# A minibinder against a Eubacterium haloacid dehalogenase family protein

## The starting interface

The starting design was a helical minibinder of 63 residues, seated against a haloacid dehalogenase IA family protein from an unclassified Eubacterium. All structures and binding effects described here were computed, and none was measured.

Target sequence: MKKFYIFDLDGTIADSMGWWYGSFTPQDLGNESAMQQVRMGMKQKYADIIQPKPGALAVLERLKQQGAEMCIASATDRWVSQPFTEKFDIDRYFRFYLDCTEAGAHKDKPDIYLQAARRLGAEPSECVVVEDAAYCAETAHNAGFFVVGIYDVNTAPRGDVSQFSDIFIRTMEDFPEI

Starting binder sequence: SPLDFFNEDERDFAKLYVSGKSADEISKVFTKEQLEKIAAAFEAQPGFIDKQMGELFKELLSR

Backbone model:
Amino acid sequence: MKKFYIFDLDGTIADSMGWWYGSFTPQDLGNESAMQQVRMGMKQKYADIIQPKPGALAVLERLKQQGAEMCIASATDRWVSQPFTEKFDIDRYFRFYLDCTEAGAHKDKPDIYLQAARRLGAEPSECVVVEDAAYCAETAHNAGFFVVGIYDVNTAPRGDVSQFSDIFIRTMEDFPEI
Amino acid sequence: SPLDFFNEDERDFAKLYVSGKSADEISKVFTKEQLEKIAAAFEAQPGFIDKQMGELFKELLSR
């Protein structure tokens, strides 16, 4: 059984990707001030609307009961998603929340996954990365991590996560024993 | 780091686009292969590429 888990948040634990992709335009994407306002609006959605993906909380509880050492690795700054992680008491499952701002790199680079593994006290080959985004799964795969890819209806058009996954699931309810 | 759902090239393209950079200026920053990947990522979201951006990509990728 794998002991170390690095979970993506959005599209993996949180059913948030429809809200994220619907929240900004190309004009916003090219303007940091506009994107900051997008994040403030998203913080409110994390507080009020966004729900866990089906089966996500049950998987986290199961892994915790099995003695897994777990963290979140997210491109979403912690201050934005914190209302969601507090509301559903998700933080109790995780040793830490590492975001891309703290890691100093985006998920097209392996830095966040390597830093997460180091903080867990594990080698990449001892860790499971759980991701919905194909380019993120590719980064983790190429860095030597075991990858569980999960389907997300909003992220799937951006690439086939199963291409870079050791195991692919369509719902967290099917999360494997590894 | 705040542009979580697009990679560095895609975000940099968006910044150049918003600032009004020409096809000549943009082609100095990105290879054709990078531009193909950026266009594909934006096309994956329906309605994300507006008419002006689409015309810009057509010019960039014809070079």
């Amino acid at each position: 059984m794998k002991k170390f888990y690095i979970f993506d948040l959005d599209g993996t634990i949180a059913d948030s990707m429809g809200w994220w992709y619907g929240s900004f335009t190309p004009q916003d994407l090219g303007n940091e001030s506009a994107m900051q306002q997008v994040r403030m609006g998203m913080k409110q959605k994390y507080a009020d609307i966004i729900q866990p993906k089906p089966g996500a909380l049950a998987v986290l509880e199961r892994l915790k009961q099995q003695g897994a050492e777990m963290c979140i690795a997210s491109a979403t700054d912690r201050w934005v998603s914190q209302p969601f992680t507090e509301k559903f008491d998700i933080d109790r499952y995780f040793r830490f929340y590492l975001d891309c701002t703290e890691a100093g790199a985006h998920k097209d680079k392996p830095d966040i996954y390597l830093q997460a593994a180091r903080r867990l006290g594990a080698e990449p080959s001892e860790c499971v990365v759980v991701e919905d985004a194909a380019y993120c799964a590719e980064t983790a795969h190429n860095a030597g991590f075991f990858v569980v890819g999960i389907y997300d209806v909003n992220t799937a058009p951006r690439g086939d996560v199963s291409q870079f996954s050791d195991i692919f699931i369509r719902t967290m309810e099917d999360f494997p024993e590894i | 780091s705040p542009l979580d759902f697009f990679n560095e090239d895609e975000r940099d393209f968006a910044k150049l686009y918003v600032s009004g950079k020409s096809a000549d200026e943009i082609s100095k920053v990105f290879t054709k292969e990078q531009l193909e990947k950026i266009a594909a990522a934006f096309e994956a979201q329906p309605g994300f590429i507006d008419k002006q951006m689409g015309e810009l990509f057509k010019e960039l990728l014809s070079r």

The binder's N-terminal loop lay along a largely hydrophobic surface formed by target Met17, Trp20, Tyr21, Phe24, Leu29 and Met35. Its first helix reached target His106 and Lys109 at one end and Gln27 and Gly30 at the other. A later binder loop, carrying Gln45, Phe48 and Asp50, covered parts of the target between Tyr21 and Leu29 and also met Arg158.

Each variant was built from the incumbent, the best design up to that point, and compared with it.

## The N-terminal loop

The first variant combined L3M and E8M. Binder Leu3 had rested on target Met35, while Glu8, in the first helix, had formed a salt bridge with target Lys109. The modelled interaction got weaker, and the starting design stayed. The variant could not be placed reliably on the target. Losing the charge pair may have mattered, but the two changes were not separated.

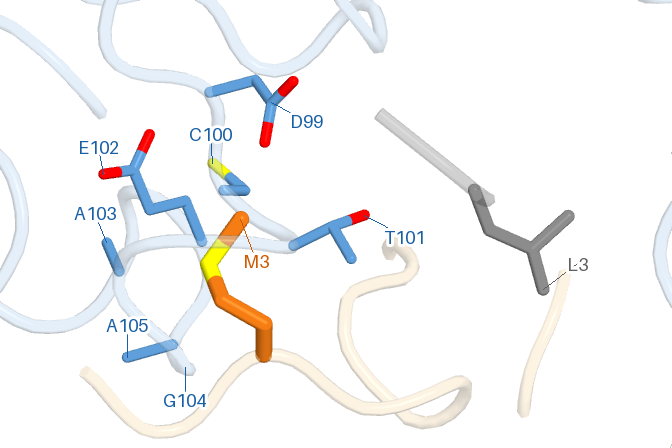
L3M, with the variant laid onto the earlier pose near target Asp99 to Ala105; the old side chain is gray, the new one orange and target residues blue. Dashes in these pictures mark polar contacts in a single prediction; the discussion ignores those that don't recur across predictions.

F5L replaced a loop phenylalanine that had sat against target Met17, Trp20 and Tyr21. Predicted affinity was about the same, so the change was not kept. Leucine still touched Met17 and Tyr21, lost Trp20, and made a backbone hydrogen bond to target Arg158. Binder Ser1 picked up target Asp10, Ala75 and Thr76 as some other contacts fell away, and the gains and losses may have balanced.

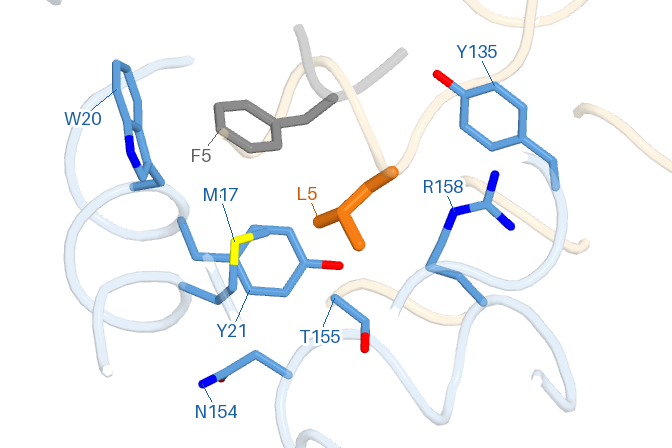
F5L among target Met17, Trp20, Tyr21 and Arg158.

L3W put tryptophan in place of the leucine on target Met35. Predicted affinity increased, and this variant became the incumbent. Trp3 retained Met35, reached target Leu29 and hydrogen-bonded to its backbone. An indole offers both a broad nonpolar face and an NH donor, which probably suited a hydrophobic patch with an available carbonyl. Binder Ser1 and Phe6 also gained backbone hydrogen bonds to target Ala75 and Tyr135, respectively, although the first helix lost some contact with Leu29 and Gly30.

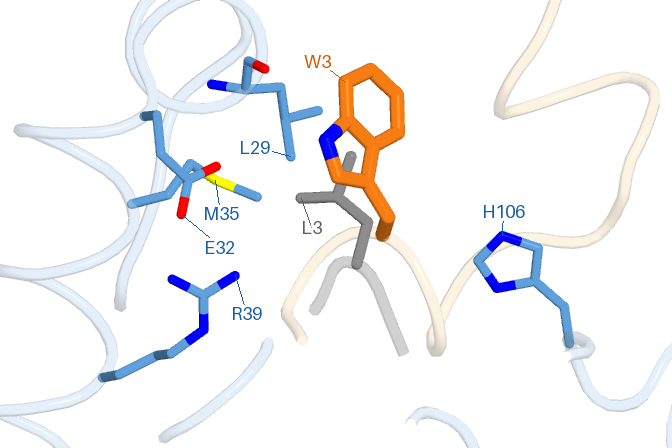
L3W beside target Leu29, Glu32 and Met35.

Next came F6Q. Binder Phe6 had lain against target Phe24, Leu29 and Arg158, with its backbone bonded to Tyr135. The predicted effect was negative, and phenylalanine stayed. Of those partners, glutamine kept only Leu29. The binder shifted, and its Pro2 came off target Trp20 and Phe24. A polar amide was probably a poor match for this greasy surface, and a new salt bridge from binder Asp4 to target Arg39 did not appear to compensate.

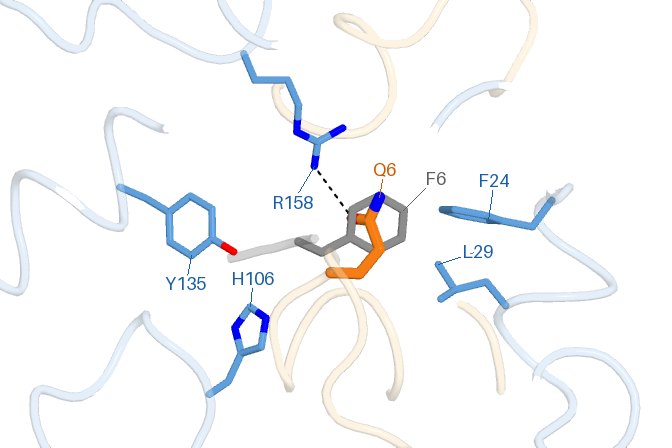
F6Q with target Phe24, Leu29, Tyr135 and Arg158.

## The loops around target Tyr21, Phe24 and Gln27

Q45G removed a side chain from the loop after the binder's third helix. Gln45 had contacted target Tyr21 and Phe24 and hydrogen-bonded to the Tyr21 backbone. The modelled interaction was essentially unchanged, and the incumbent stood. Glycine only grazed Tyr21 and Arg158, while binder Pro46 settled onto target Gly22. The glutamine's hydrogen bond therefore seemed dispensable.

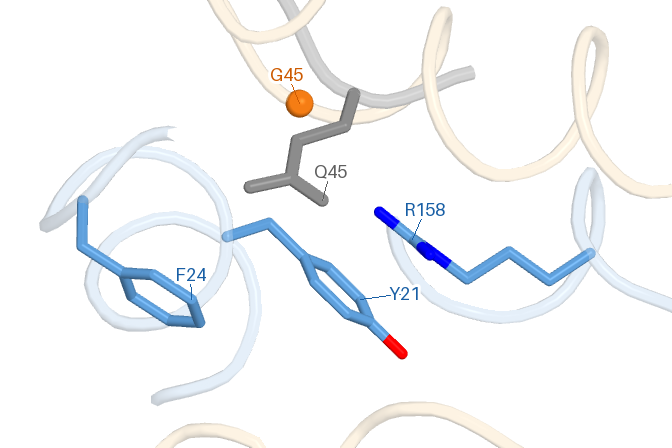
Q45G near target Tyr21, Phe24 and Arg158.

In the same loop, F48Q replaced a ring that had spanned target Phe24, Thr25, Pro26 and Leu29. The predicted effect was neutral, and Phe48 was retained. Gln48 gave up that packing but hydrogen-bonded to the backbone of target Tyr21, while binder Gln45 switched to the backbone of target Asn154. These polar contacts may have offset the missing ring.

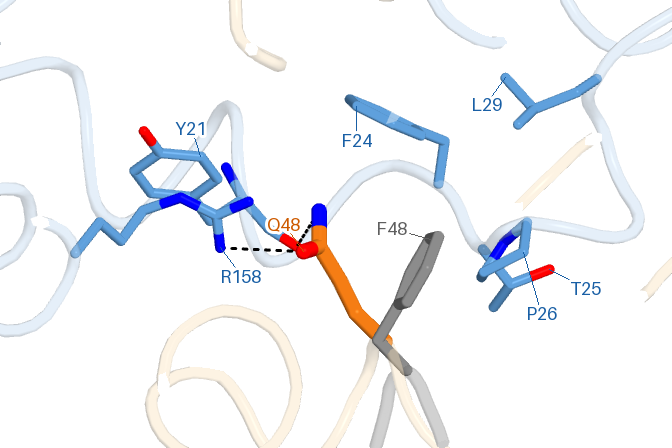
F48Q facing target Tyr21, Phe24, Thr25, Pro26 and Leu29.

F5M and Y17H were made together. In the incumbent, binder Phe5 touched target Asp10, Met17, Trp20 and Ala75, and Tyr17 in the first helix leaned on target Pro26. The result was a large predicted loss, and both changes were dropped. No dependable binding arrangement emerged. Shrinking two aromatic residues may have loosened separate parts of the interface, but neither change could be blamed alone, especially as leucine had earlier been tolerated at position 5.

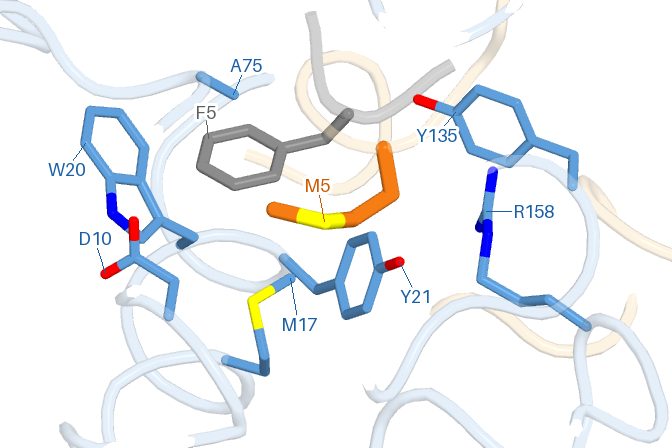
F5M, with the variant superimposed on the earlier pose, among target Asp10, Met17, Trp20 and Ala75.

D50S shortened a loop residue that had hydrogen-bonded to target Gln27. Predicted affinity held level, and Asp50 stayed. Serine found no consistent partner on the target, which suggested that the bond to Gln27 contributed little.

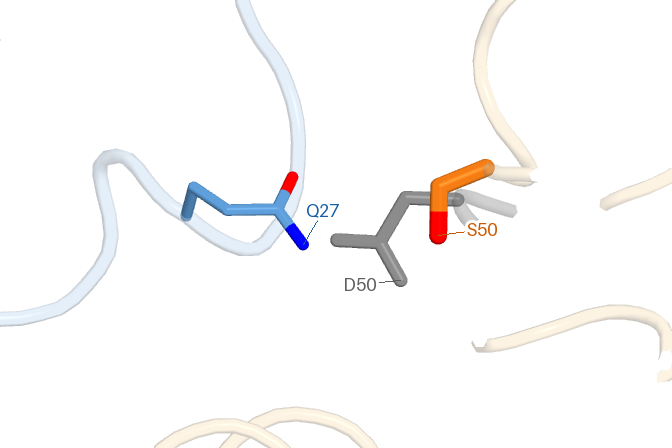
D50S beside target Gln27.

## The charged patch and the N-terminal loop

E8D trimmed the acidic side chain at the start of the first helix. Binder Glu8 had paired with target Lys109 and made a backbone hydrogen bond to Asp108, whose negative charge lay close by. There was no appreciable predicted gain or loss, so Glu8 remained. Aspartate preserved all of this and added some packing against Asp108. Either chain length apparently delivered the charge adequately.

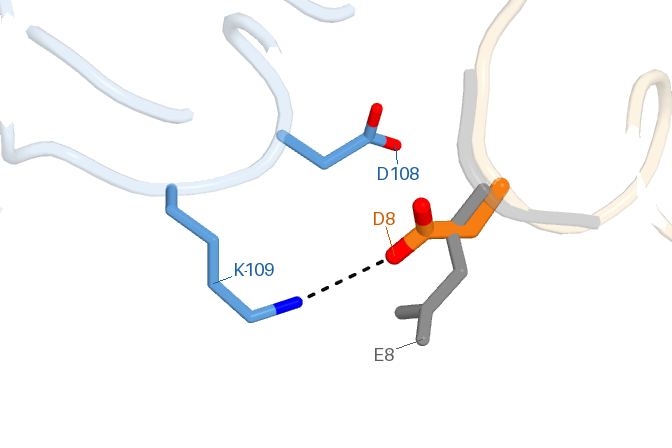
E8D next to target Asp108 and Lys109.

F6V placed a small, branched side chain where phenylalanine had met target Phe24, Leu29 and Arg158. The modelled interaction stayed about as strong, and the incumbent was unchanged. Valine only brushed Phe24, Tyr135 and Arg158, so the contacts did not explain the tolerance. Taken with F6Q, the result suggested that nonpolar character mattered more here than size.

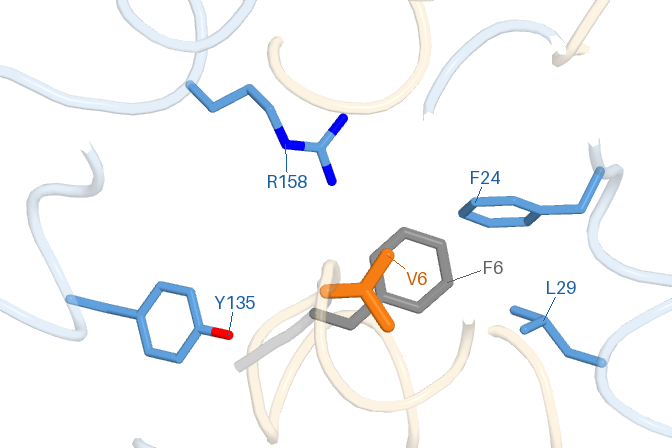
F6V with target Phe24, Leu29, Tyr135 and Arg158.

P2L altered the loop proline that had rested on target Trp20, Phe24 and Met35. The modelled interaction got stronger, and Leu2 joined Trp3 in the new incumbent. Leucine kept those partners and extended to target Leu29 and Val38. Its longer, more flexible side chain probably filled this hydrophobic cluster better, outweighing the loss of the hydrogen bond from binder Ser1 to target Ala75 and of Phe5's contact with target Asp10.

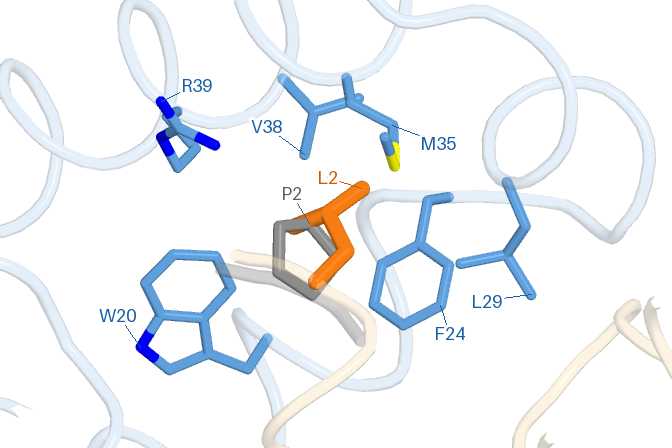
P2L among target Trp20, Phe24, Leu29, Met35 and Val38.

## The surface from target Tyr21 to Leu29

Q45F introduced an aromatic ring where glutamine had touched target Tyr21 and Phe24 and bonded to the Tyr21 backbone. Predicted affinity decreased sharply, and the change was discarded. Phe45 contacted only Tyr21. Elsewhere, binder Leu2 left target Leu29, and binder Ala41 and Asp50 lost their hydrogen bonds to target Arg158 and Gln27. Since glycine had been tolerated, the ring's bulk was a likelier cause than the missing amide.

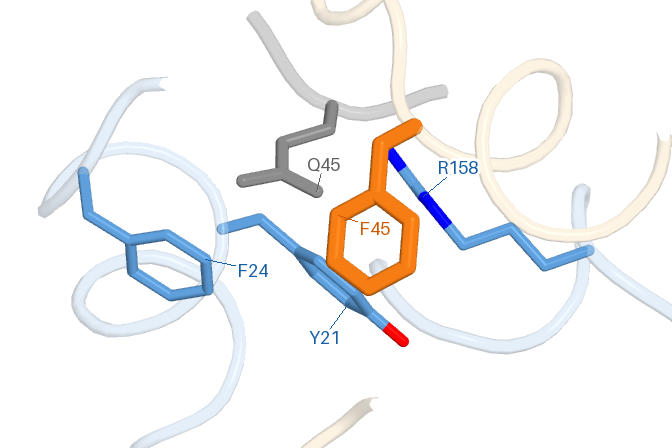
Q45F near target Tyr21, Phe24 and Arg158.

F6Q was then paired with D50G. At this stage binder Phe6 lay on target Phe24 and Leu29, and Asp50 hydrogen-bonded to target Gln27. The predicted effect was strongly negative, and neither change was carried forward. The variant's position on the target was too uncertain to assign contacts. F6Q alone had already been unfavorable, and glycine may have added unwanted loop flexibility, though its share was not isolated.

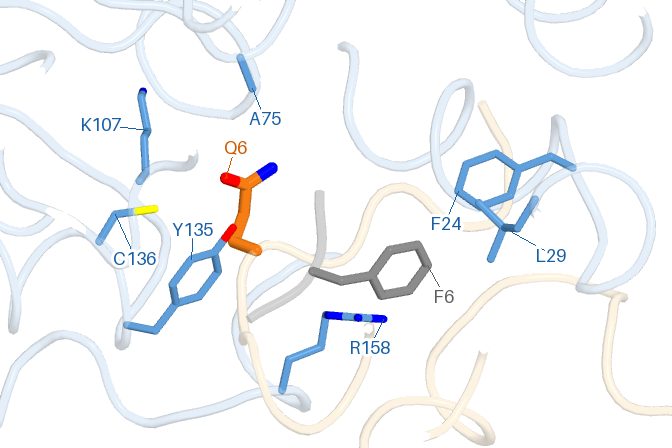
F6Q, with the variant overlaid on the earlier pose, near target Phe24, Leu29, Tyr135 and Arg158.

A14I and A40V enlarged two helical alanines. Binder Ala14, in the first helix, had only just reached target Leu29, and Ala40, in the third, had skimmed target Pro157. The pair gave a predicted gain, and both entered the incumbent. Ile14 now sat against Leu29, whereas Val40 still made only glancing contact with Pro157. The hydrogen bond from binder Trp3 to the Leu29 backbone reappeared, and binder Ala44 met target Arg158. Fuller coverage of Leu29 was a plausible reason, but neither change was tested alone.

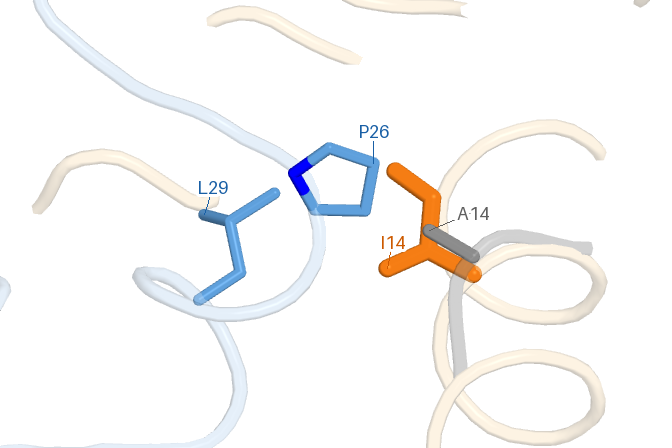
A14I beside target Pro26 and Leu29.

F6Y added a hydroxyl to the binder ring lying on target Phe24 and Leu29. Predicted affinity hardly moved, and phenylalanine stayed. Tyrosine held the same partners and made a backbone hydrogen bond to target Tyr135. Its ring presumably supplied the same nonpolar surface, with no evident benefit from the hydroxyl.

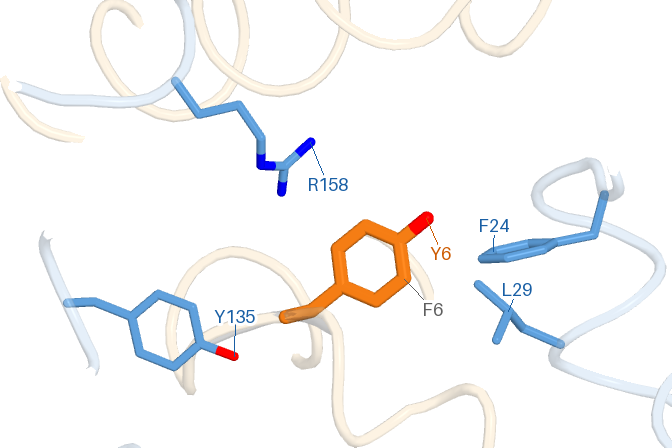
F6Y with target Phe24, Leu29, Tyr135 and Arg158.

F6D and E8K changed the charge at two binder positions. Phe6 had covered target Phe24 and Leu29, and Glu8 had paired with target Lys109 beside Asp108. The modelled interaction got much weaker, and the incumbent stood. Asp6 formed a salt bridge with target Arg158 in place of the hydrophobic contacts, while Lys8 kept the backbone bond to Asp108 but lost Lys109. Binder Leu2 also left target Trp20, Phe24 and Leu29 for Ala105. The new charge pair probably could not make up for the displaced loop, although the roles of the two changes remained entangled.

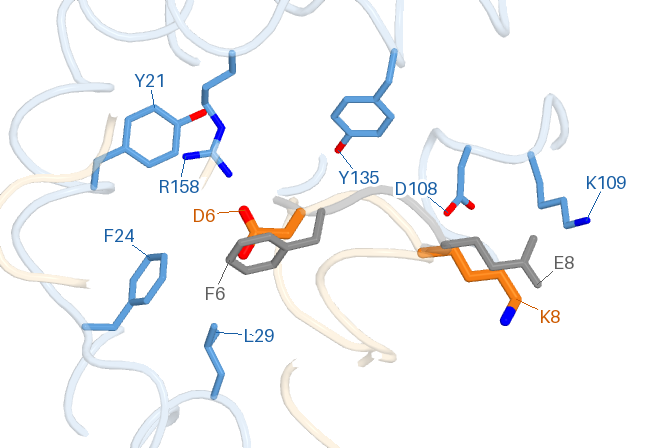
F6D and E8K with target Phe24, Leu29, Asp108, Lys109 and Arg158.

## The fourth helix and its preceding loop

I49V shortened a binder loop residue that had no persistent contact with the target. The predicted effect was negligible, and Ile49 was kept. Valine likewise stayed clear of the target, which probably explained the indifference.

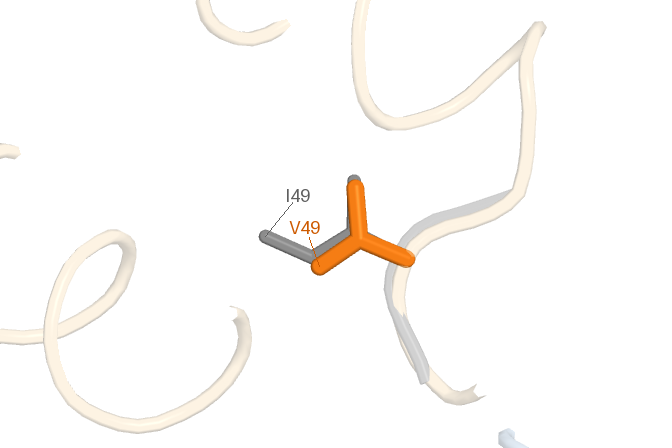
I49V, with no target residue near enough to be drawn.

M53W enlarged a residue in the fourth helix that had rested on target Pro26. Predicted affinity decreased, so methionine stayed. Tryptophan also touched Pro26 but found no further partner, and binder Ala44 lost target Arg158. The added bulk may have disturbed the binder's seating, though the contacts offered little explanation.

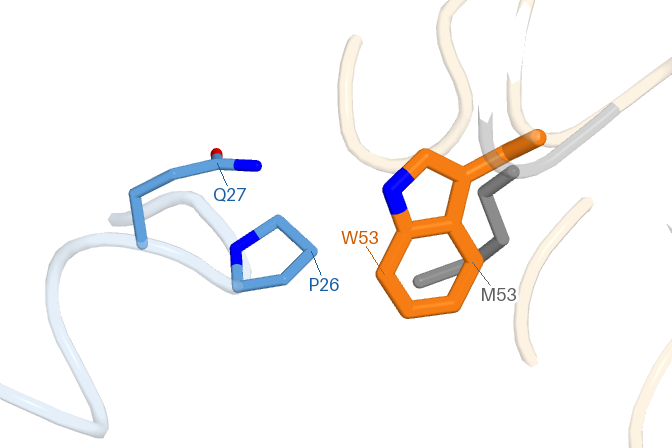
M53W next to target Pro26 and Gln27.

## The whole interface

The best design carried P2L, L3W, A14I and A40V. It showed a large predicted gain over the starting design, and its interface was modelled with confidence.

Final binder sequence: SLWDFFNEDERDFIKLYVSGKSADEISKVFTKEQLEKIAVAFEAQPGFIDKQMGELFKELLSR

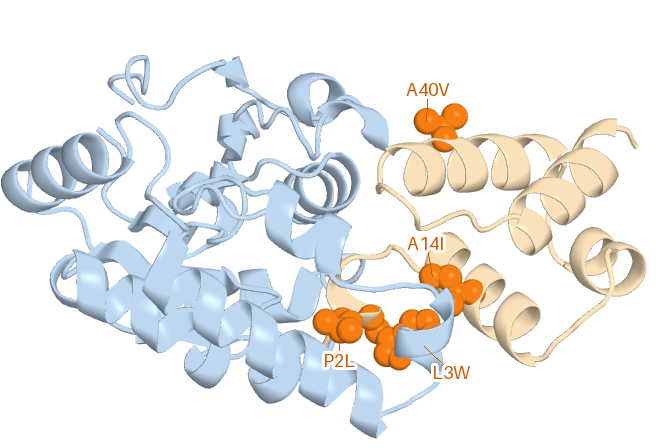
The final complex, with the target pale blue, the binder pale orange and the side chains changed by P2L, L3W, A14I and A40V as orange spheres.

The predictions favored a binder that covered target Trp20, Phe24, Leu29, Met35 and Val38 with hydrophobic side chains, chiefly from its N-terminal loop. Leucine at binder position 2 spanned that cluster, and tryptophan at position 3 combined packing with a hydrogen bond to the Leu29 backbone. Isoleucine at position 14, favored together with valine at 40, added cover on Leu29. Position 5 accepted phenylalanine or leucine. Position 6 accepted phenylalanine, tyrosine or valine, whereas every variant with glutamine or aspartate there brought a predicted loss.

Around this core, either acidic residue at binder position 8 paired with target Lys109, and both variants that removed the acid fared worse, each alongside another change. The single changes tried at positions 48, 49 and 50 were tolerated, as was glycine at 45. The predictions argued against bulky aromatics at positions 45 and 53, against combining F5M with Y17H, and against trading the N-terminal loop's hydrophobic contacts for polar or charged ones.